User: Which surface of human cytidine deaminase does this antibody Fv cover?

Target: MAQKRPACTLKPECVQQLLVCSQEAKKSAYCPYSHFPVGAALLTQEGRIFKGCNIENACYPLGICAERTAIQKAVSEGYKDFRAIAIASDMQDDFISPCGACRQVMREFGTNWPVYMTKPDGTYIVMTVQELLPSSFGPEDLQKTQ

Starting design: VH: QVQLQESGPGLVKPSETLSLTCTVSGFSVNKYNWHWVRQAPGKGLEWLGVIVQTGETEYNTPFTSRLTISVDTSKNQFSLKLSSVTAADTAVYYCARQYSFALDHWGQGTLVTVSS VL: EIVLTQSPDFQSVTPKEKVTITCRASQSVSDFLHWYQQKPDQSPKLLIKHASTLESGIPSRFSGSGSGTDFTLTINSLEAEDAATYYCQQSYSLRWTFGQGTKLEIK

Here is the predicted structure of the unmutated complex.
């Protein structure tokens, strides 16, 4: 039996577009406390790209990650079907990983869509939301309790 | 120290396949994106294609049916094959490393002549 | 495809002069525009990345500016060793493209 990966991995030219957009988004980061700018580029099924950057706060728990900024913008404009997301940072030696809170937020909008974790050199790894957050609690679990 | 070195035949007959290899020193070939660029005599630089570190490729439009880029991780090399060559494919061929969305390291280049 | 058009195609210059080369993109490339120098019989060498960032080891007489569609490479006091062909290149969109080149020669 062939192992099926999500059919929605992107063509290289589309991945390139998301990588570029996530690098552009990173330039807007507000990170005076960590000095760690992060950018995200969220692609909807309709073909819209929403850029997000991290926005820190002096009250640290109030900070917003780049991924969540991008998702909040998309949902606020009525887009809830996501195709892919790319995440960029300045880390040269490691692929940027979404935090657990961001993984849970992504999970709300489906398990079978790719997350591109990138380096500044243009390389990346790709994992689905399910691979990033296995055995996760989601909307269907709430329907089972009704 | 990163070094890239192109190798392969300098002469190829028309209609045959041009085959070149880039040997990489100082970095693992499966850790970066790698490009091929060529330059016909007296002409400018022409981007041929890329192989990303995941193994996926993208080729410049005129070459999509003729060009293959591949990686051999055991030899730390990546390669170019261009089928059905003509005199128009006579050029110096360069391999290059992608970094910061630019090409920061280039090989010396190798002239390939297609002799009719 | 994003077309990059350089100007001029050729310039004969005297040492110590200021030289300006332009690159115009057919559509916005943001700051994903890079400059290369190619001396006779040599490989291209990255000079400037992302429109304005000098690559390590490149003399400060080289500078770059621009964003979007219009970009400029400046050599503020030309040295004889700067005789070369200069290319701009965009990496905004895959199917990367180069400008046609600008050849500088010493008078």
């Amino acid at each position: 039996m062939a192992q099926k990966r999500p059919a929605c991995t992107l063509k290289p030219e589309c991945v390139q577009q998301l990588l570029v957009c996530s690098q552009e988004a990173k330039k807007s980061a507000y990170c005076p406390y960590s000095h760690f700018p992060v950018g995200a580029a969220l692609l909807t099924q309709e073909g819209r790209i929403f850029k997000g950057c991290n926005i820190e706060n002096a009250c640290y728990p109030l900070g917003i990650c780049a991924e969540r900024t991008a998702i909040q913008k998309a949902v606020s404009e009525g887009y809830k079907d996501f195709r892919a997301i790319a995440i960029a940072s300045d880390m040269q030696d490691d692929f940027i990983s979404p935090c657990g809170a961001c993984r849970q937020v992504m999970r709300e909008f489906g398990t079978n869509w790719p997350v591109y974790m990138t380096k500044p050199d243009g390389t990346y790894i790709v994992m689905t939301v399910q691979e990033l957050l296995p055995s996760s609690f989601g909307p269907e679990d709430l329907q089972k309790t009704q | 120290q990163v070094q890239l070195q192109e190798s392969g035949p300098g002469l190829v007959k028309p209609s045959e396949t041009l085959s070149l290899t880039c040997t990489v020193s100082g970095f693992s070939v499966n850790k970066y994106n790698w490009h091929w660029v060529r330059q016909a005599p007296g002409k400018g630089l022409e981007w041929l294609g890329v192989i990303v570190q995941t193994g996926e490729t993208e080729y410049n439009t005129p070459f999509t049916s003729r060009l293959t880029i591949s990686v051999d991780t055991s030899k730390n090399q990546f390669s170019l094959k261009l089928s059905s060559v003509t005199a128009a494919d006579t050029a110096v061929y360069y391999c290059a490393r992608q970094y910061s969305f630019a090409l920061d390291h280039w090989g010396q280049g190798t002239l390939v002549t297609v002799s009719s | 495809e994003i077309v990059l058009t350089q100007s001029p195609d050729f310039q004969s210059v005297t040492p110590k002069e200021k030289v300006t080369i332009t690159c115009r993109a057919s559509q916005s490339v943001s700051d994903f525009l890079h400059w290369y120098q190619q001396k006779p019989d040599q490989s291209p060498k990255l000079l400037i990345k992302h429109a304005s960032t000098l690559e390590s080891g490149i003399p400060s007489r080289f500078s770059g500016s621009g964003s979007g569609t219009d970009f400029t490479l400046t050599i503020n006091s030309l040295e004889a060793e700067d005789a070369a062909t200069y290319y701009c290149q965009q990496s905004y969109s895959l199917r990367w493209t180069f400008g046609q080149g600008t050849k500088l020669e010493i008078k």

Advisor: It covers a helix, from target P12 to K27, and a neighbouring loop and strand around target D121 to Y124. The light chain lies along the helix, the heavy chain takes the loop and strand, and heavy-chain F101 bridges the two. Numbering is sequential along each chain, not by an antibody scheme. Every structure and binding effect described here is computed, not measured.

User: What do heavy-chain K31Y, Q53T and E58K do with light-chain F32M?

Advisor: Computed binding goes down. Heavy-chain K58 turns a repulsion with target E13 into a salt bridge, and the other mutated positions keep their contacts. However, hydrogen bonds to target G122 and Q92 disappear, along with packing on target D121, which may outweigh the gain. The starting design stays.

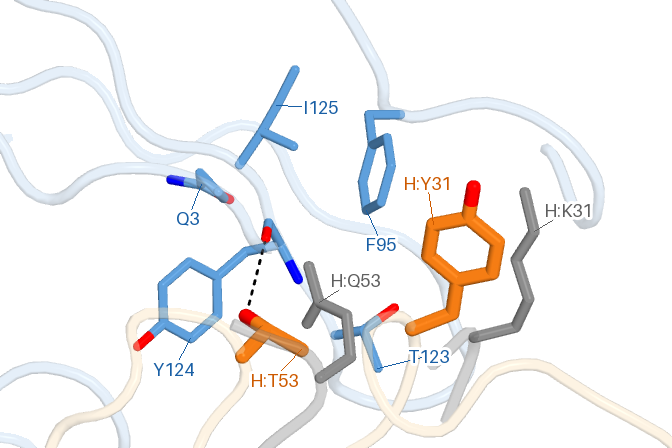
Heavy-chain Q53T and K31Y near target T123 and Y124, with old side chains gray, new ones orange and target residues blue. The close-ups each come from a single predicted structure, whose polar contacts are dashed; the description keeps to bonds found in a majority of the models.

User: And heavy-chain Q53D with light-chain D31N and W96L?

Advisor: This candidate comes out ahead in the prediction and becomes the best design so far. Heavy-chain Q53D gives up a hydrogen bond to the target Y124 backbone, light-chain D31N trades its salt bridge with target K27 for a hydrogen bond, and light-chain W96L drops a faint contact with target Q16. New packing on target P12 and T123, with less repulsion at target E13, may compensate.

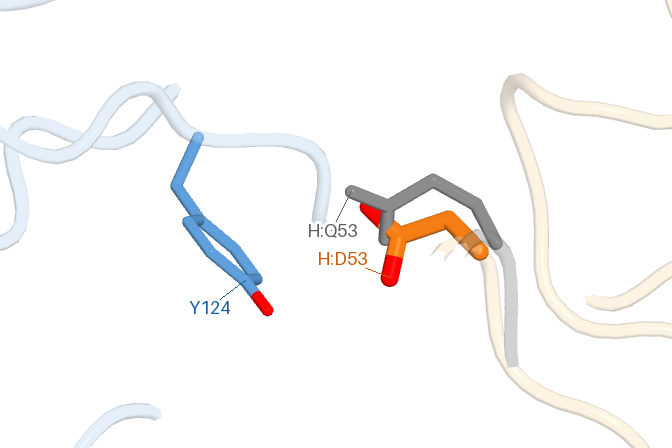
Heavy-chain Q53D beside target Y124, with the old binder overlaid on the new pose.

User: What about heavy-chain E56K and F101G with light-chain S30K and Y92V?

Advisor: The modelled interface deteriorates sharply, leaving no reliable placement. Glycine removes the heavy-chain ring that lies against target Q16, L19, Q23 and G122, and valine shrinks the light-chain side chain covering target V20. Lost packing is a plausible cause, though the added lysines could also matter.

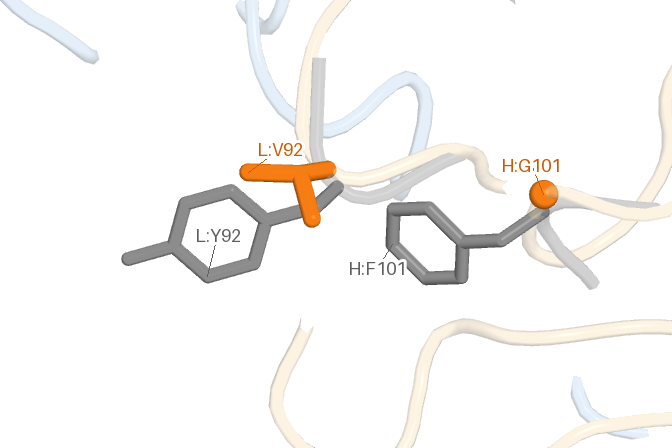
Heavy-chain F101G and light-chain Y92V, with the old binder overlaid on the new pose.

User: How do heavy-chain Q98N and F101Y fare with light-chain L94Y?

Advisor: They are expected to reduce affinity greatly. Beforehand, light-chain L94 nestles against target P12, E13 and Q16, and both heavy-chain positions reach that same glutamine. Afterwards the pose is too uncertain to show which mutation is responsible.

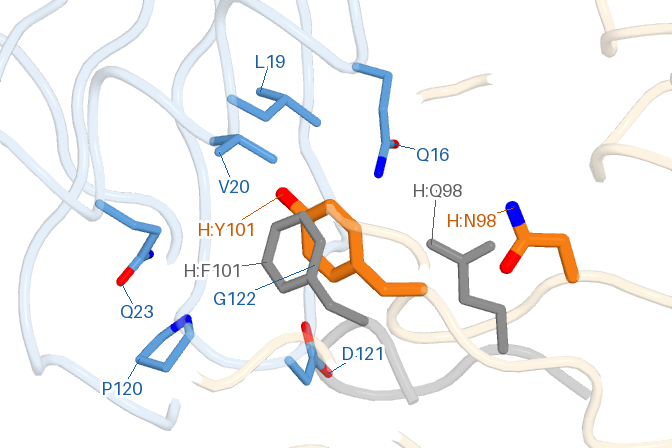
Heavy-chain F101Y and Q98N near target Q16, L19, Q23 and G122.

User: And heavy-chain Y99K and F101S with light-chain Y92R and S93L?

Advisor: The predicted effect is strongly negative, with no dependable pose. Aromatic rings that rest on target D121, L19 and V20 become polar or charged groups, and light-chain S93, which hydrogen-bonds to target E13, loses its hydroxyl. Together, these changes probably strip away too much of the fit.

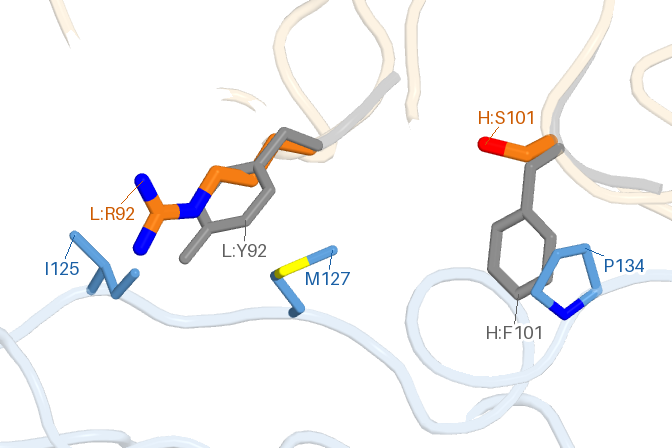
Heavy-chain F101S and light-chain Y92R, overlaid in the new pose near target I125, M127 and P134.

User: What happens with heavy-chain T54E, Q98P and S100N plus light-chain L94N?

Advisor: Computed binding goes down steeply, and the antibody sits differently. Heavy-chain residue 100 leaves the target D121 backbone for target Q45 and R83, while light-chain N94 replaces leucine's packing with hydrogen bonds to target K11 and E13. The new polar contacts appear to be a poor substitute.

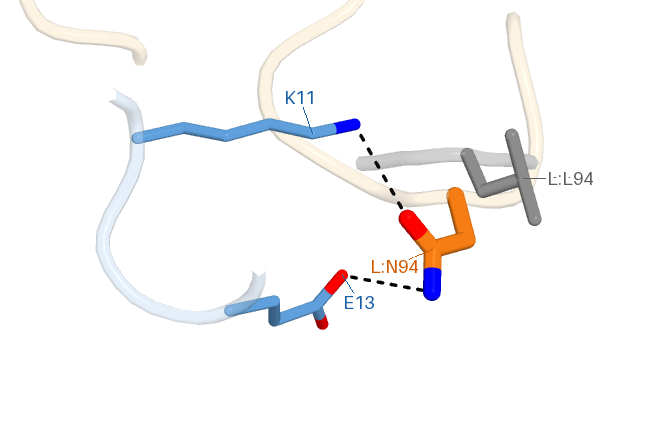
Light-chain L94N, overlaid in the new pose beside target K11 and E13.

User: What about heavy-chain V52W, Q98H and F101V?

Advisor: That candidate comes out far behind in the prediction and cannot be placed with confidence. Tryptophan may be too bulky where valine meets target P12, and the new valine may be too short to span target L19, Q23 and G122 as phenylalanine does.

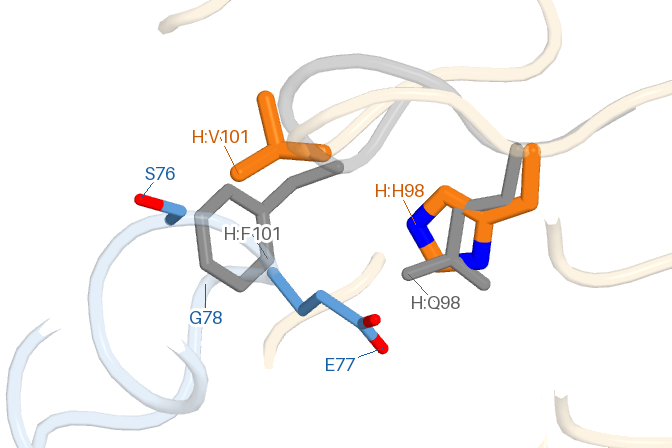
Heavy-chain F101V and Q98H, overlaid in the new pose near target S76, E77 and G78.

User: And heavy-chain D53L with light-chain S30R and R95H?

Advisor: Computed binding is essentially unchanged, so these mutations are not kept. Heavy-chain L53 packs against target Q3, T123 and Y124, where aspartate only grazes the tyrosine. Light-chain R30 exchanges serine's hydrogen bonds for a salt bridge with target E24, but also approaches the positive target K51. Gains and costs may cancel.

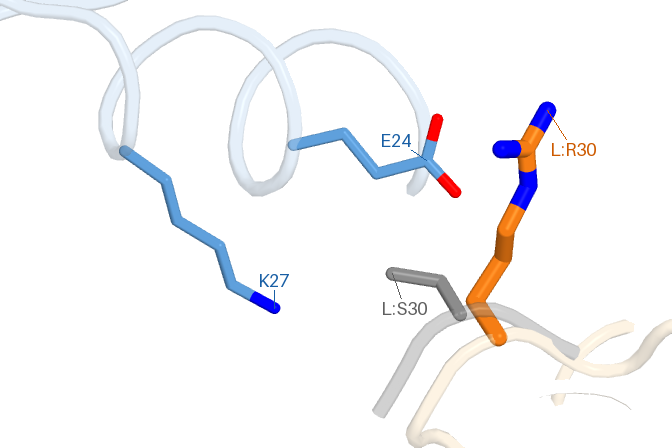
Light-chain S30R beside target E24 and K27.

User: How does heavy-chain V52Y do with light-chain N31D and F32Y?

Advisor: The modelled interface deteriorates badly, in a different pose. Heavy-chain residue 52 loses target P12, and the light-chain pair leaves target V20, Q23 and K27 for the region around target C8 to K11. Bulk at heavy-chain position 52 is again a suspect.

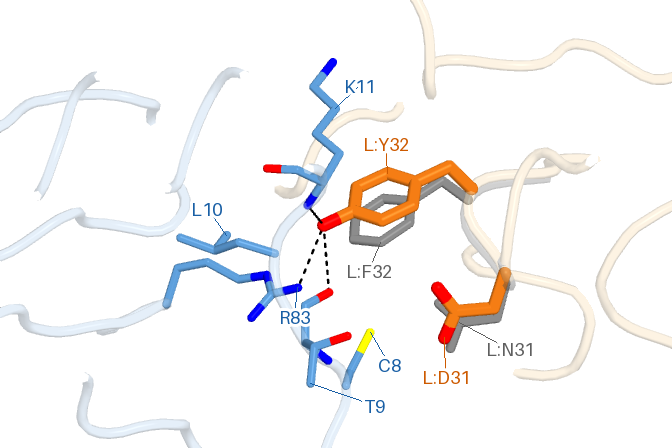
Light-chain F32Y and N31D, overlaid in the new pose near target C8, T9, K11 and R83.

User: What about heavy-chain D53Q, G55E and E56D with light-chain N31D?

Advisor: These are expected to enhance affinity, giving a new best design so far. The two reversions restore the hydrogen bond to the target Y124 backbone and the salt bridge with target K27, a plausible source of the gain. Heavy-chain D56 keeps the contact with target P12, and heavy-chain E55 has no lasting partner. Light-chain L96 carries over.

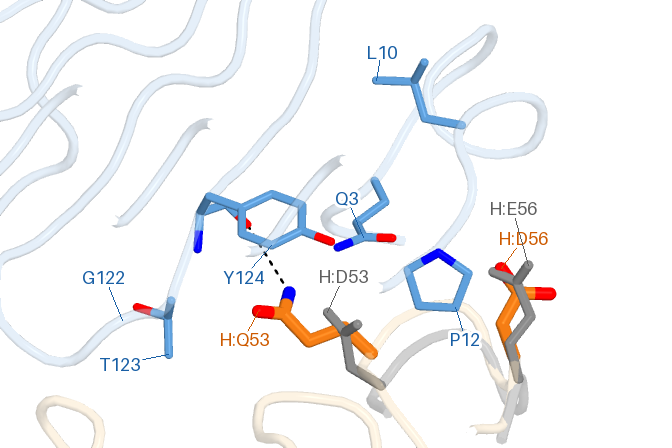
Heavy-chain D53Q and E56D near target P12, T123 and Y124.

User: And heavy-chain V52Y, Q53Y and E58I?

Advisor: Computed binding goes down a long way, and no trustworthy pose emerges. The glutamine that bonds to target Y124 is gone, and a large ring again replaces the valine beside target P12, suggesting limited room there.

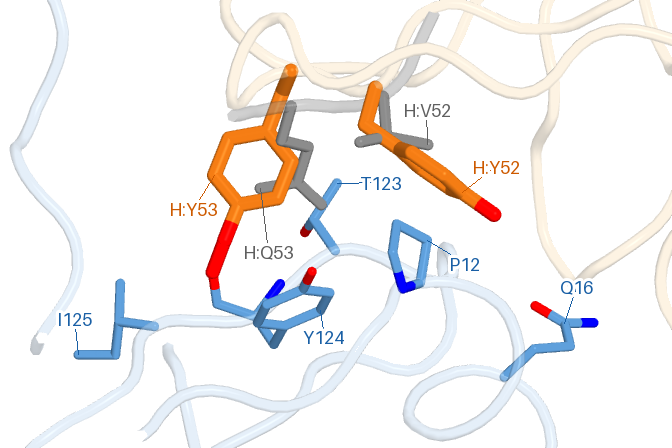
Heavy-chain Q53Y and V52Y, overlaid in the new pose near target P12, Q16 and Y124.

User: What do heavy-chain T54D and E55G do with light-chain F32Y?

Advisor: The predicted effect is roughly neutral, and the best design so far stands. Heavy-chain D54 gains hydrogen bonds and packing with target R5 and Y124, where threonine hardly engages. Light-chain residue 32 and heavy-chain F101 both lose target Q23, perhaps offsetting that.

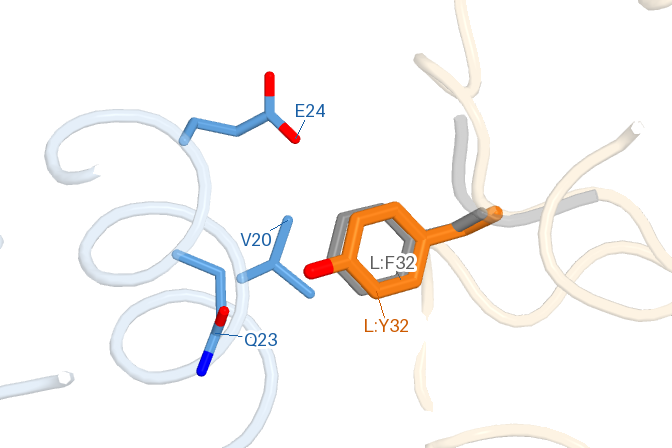
Light-chain F32Y beside target V20, Q23 and E24.

User: And heavy-chain S28P and D56E with light-chain F32Y and L96F?

Advisor: This candidate probably comes out behind in the prediction and is set aside. The mutated heavy-chain positions show no change in contacts, and light-chain F96 only brushes target Q16. Packing on target Q23 and E24 is lost again, as is a hydrogen bond to target Q17, which may loosen the hold on the helix.

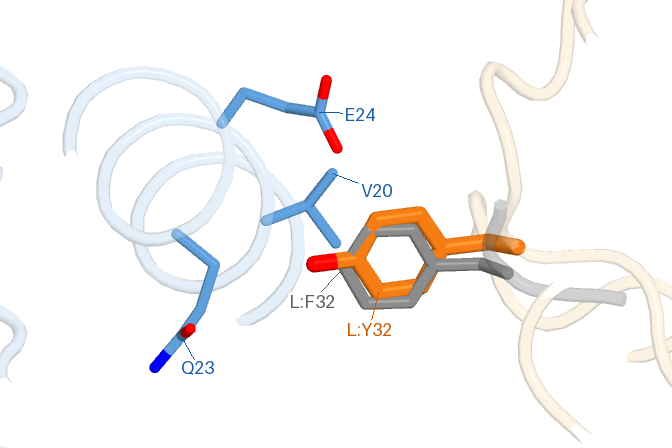
Light-chain F32Y with target V20, Q23 and E24 around it.

User: How about heavy-chain S100K with light-chain S93R and L94W?

Advisor: The predicted effect is large and negative. Heavy-chain K100 keeps its backbone bond to target D121 and adds contacts, but both light-chain positions lose their hydrogen bonds to target E13. Light-chain residue 94 and heavy-chain V52 also stop packing against target P12, so a disturbed fit at the start of the helix may be the cause.

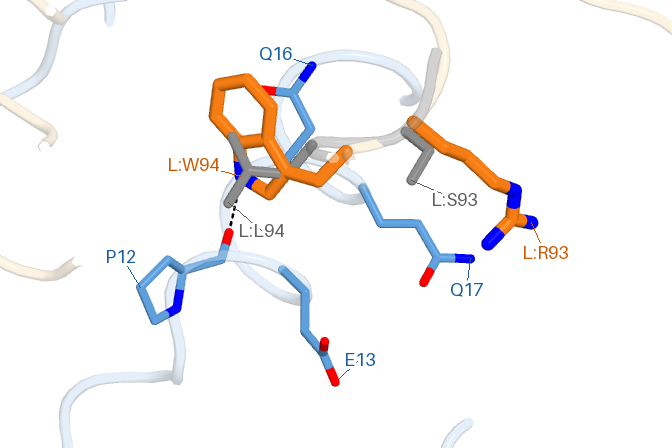
Light-chain L94W and S93R near target P12, E13, Q16 and Q17.

User: What about heavy-chain T54G and F101Y with light-chain V29I?

Advisor: The modelled interface improves, and these mutations are kept. Heavy-chain Y101 retains phenylalanine's packing on target L19, Q23 and G122, though not Q16, so tyrosine can fit here. Neither heavy-chain G54 nor light-chain I29 steadily touches the target. Packing grows at target D121 and T123 while heavy-chain V52 loses target P12, and the contacts single out no cause.

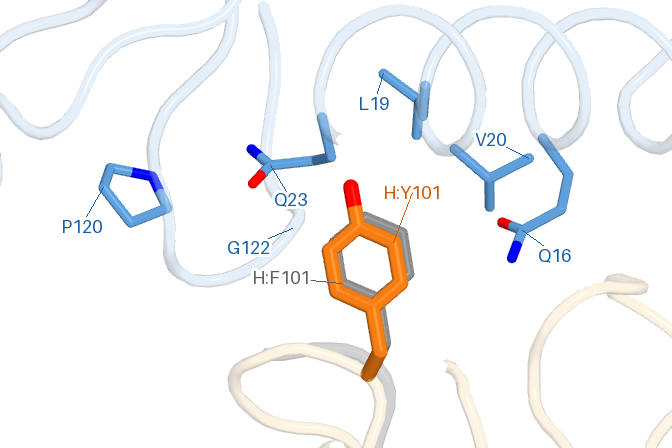
Heavy-chain F101Y among target Q16, L19, Q23 and G122.

User: Which design is best overall, and what does this target want?

Advisor: The design just described comes out far ahead of the start in the prediction. It carries heavy-chain T54G, G55E, E56D and F101Y with light-chain V29I and W96L.

Final design: VH: QVQLQESGPGLVKPSETLSLTCTVSGFSVNKYNWHWVRQAPGKGLEWLGVIVQGEDTEYNTPFTSRLTISVDTSKNQFSLKLSSVTAADTAVYYCARQYSYALDHWGQGTLVTVSS VL: EIVLTQSPDFQSVTPKEKVTITCRASQSISDFLHWYQQKPDQSPKLLIKHASTLESGIPSRFSGSGSGTDFTLTINSLEAEDAATYYCQQSYSLRLTFGQGTKLEIK

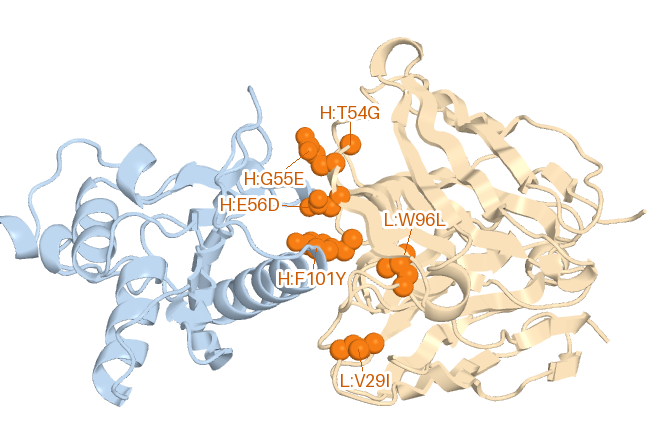
The final complex, with the target pale blue, the binder pale orange and side chains that differ from the start as orange spheres.

The predictions favor an aromatic ring at heavy-chain position 101, bridging the target's helix and strand. Along the helix, they favor the rings of light-chain F32 and Y92 over target V20, leucine at light-chain position 94 against target P12, E13 and Q16, and small polar light-chain S93 beside target E13. Across the loop and strand, heavy-chain Y32 and Y99 cover target D121, while heavy-chain Q53 hydrogen-bonds to the target Y124 backbone. At the edges, acidic light-chain D31 and heavy-chain D56 pair with target K27 and R5, respectively.

They disfavor candidates with small residues at heavy-chain position 101, large rings at heavy-chain position 52, or replacements for heavy-chain Q98 or light-chain Y92 and L94. Because every candidate combines mutations, these preferences remain inferences, but in the predictions a new salt bridge or hydrogen bond does not reliably repay lost packing.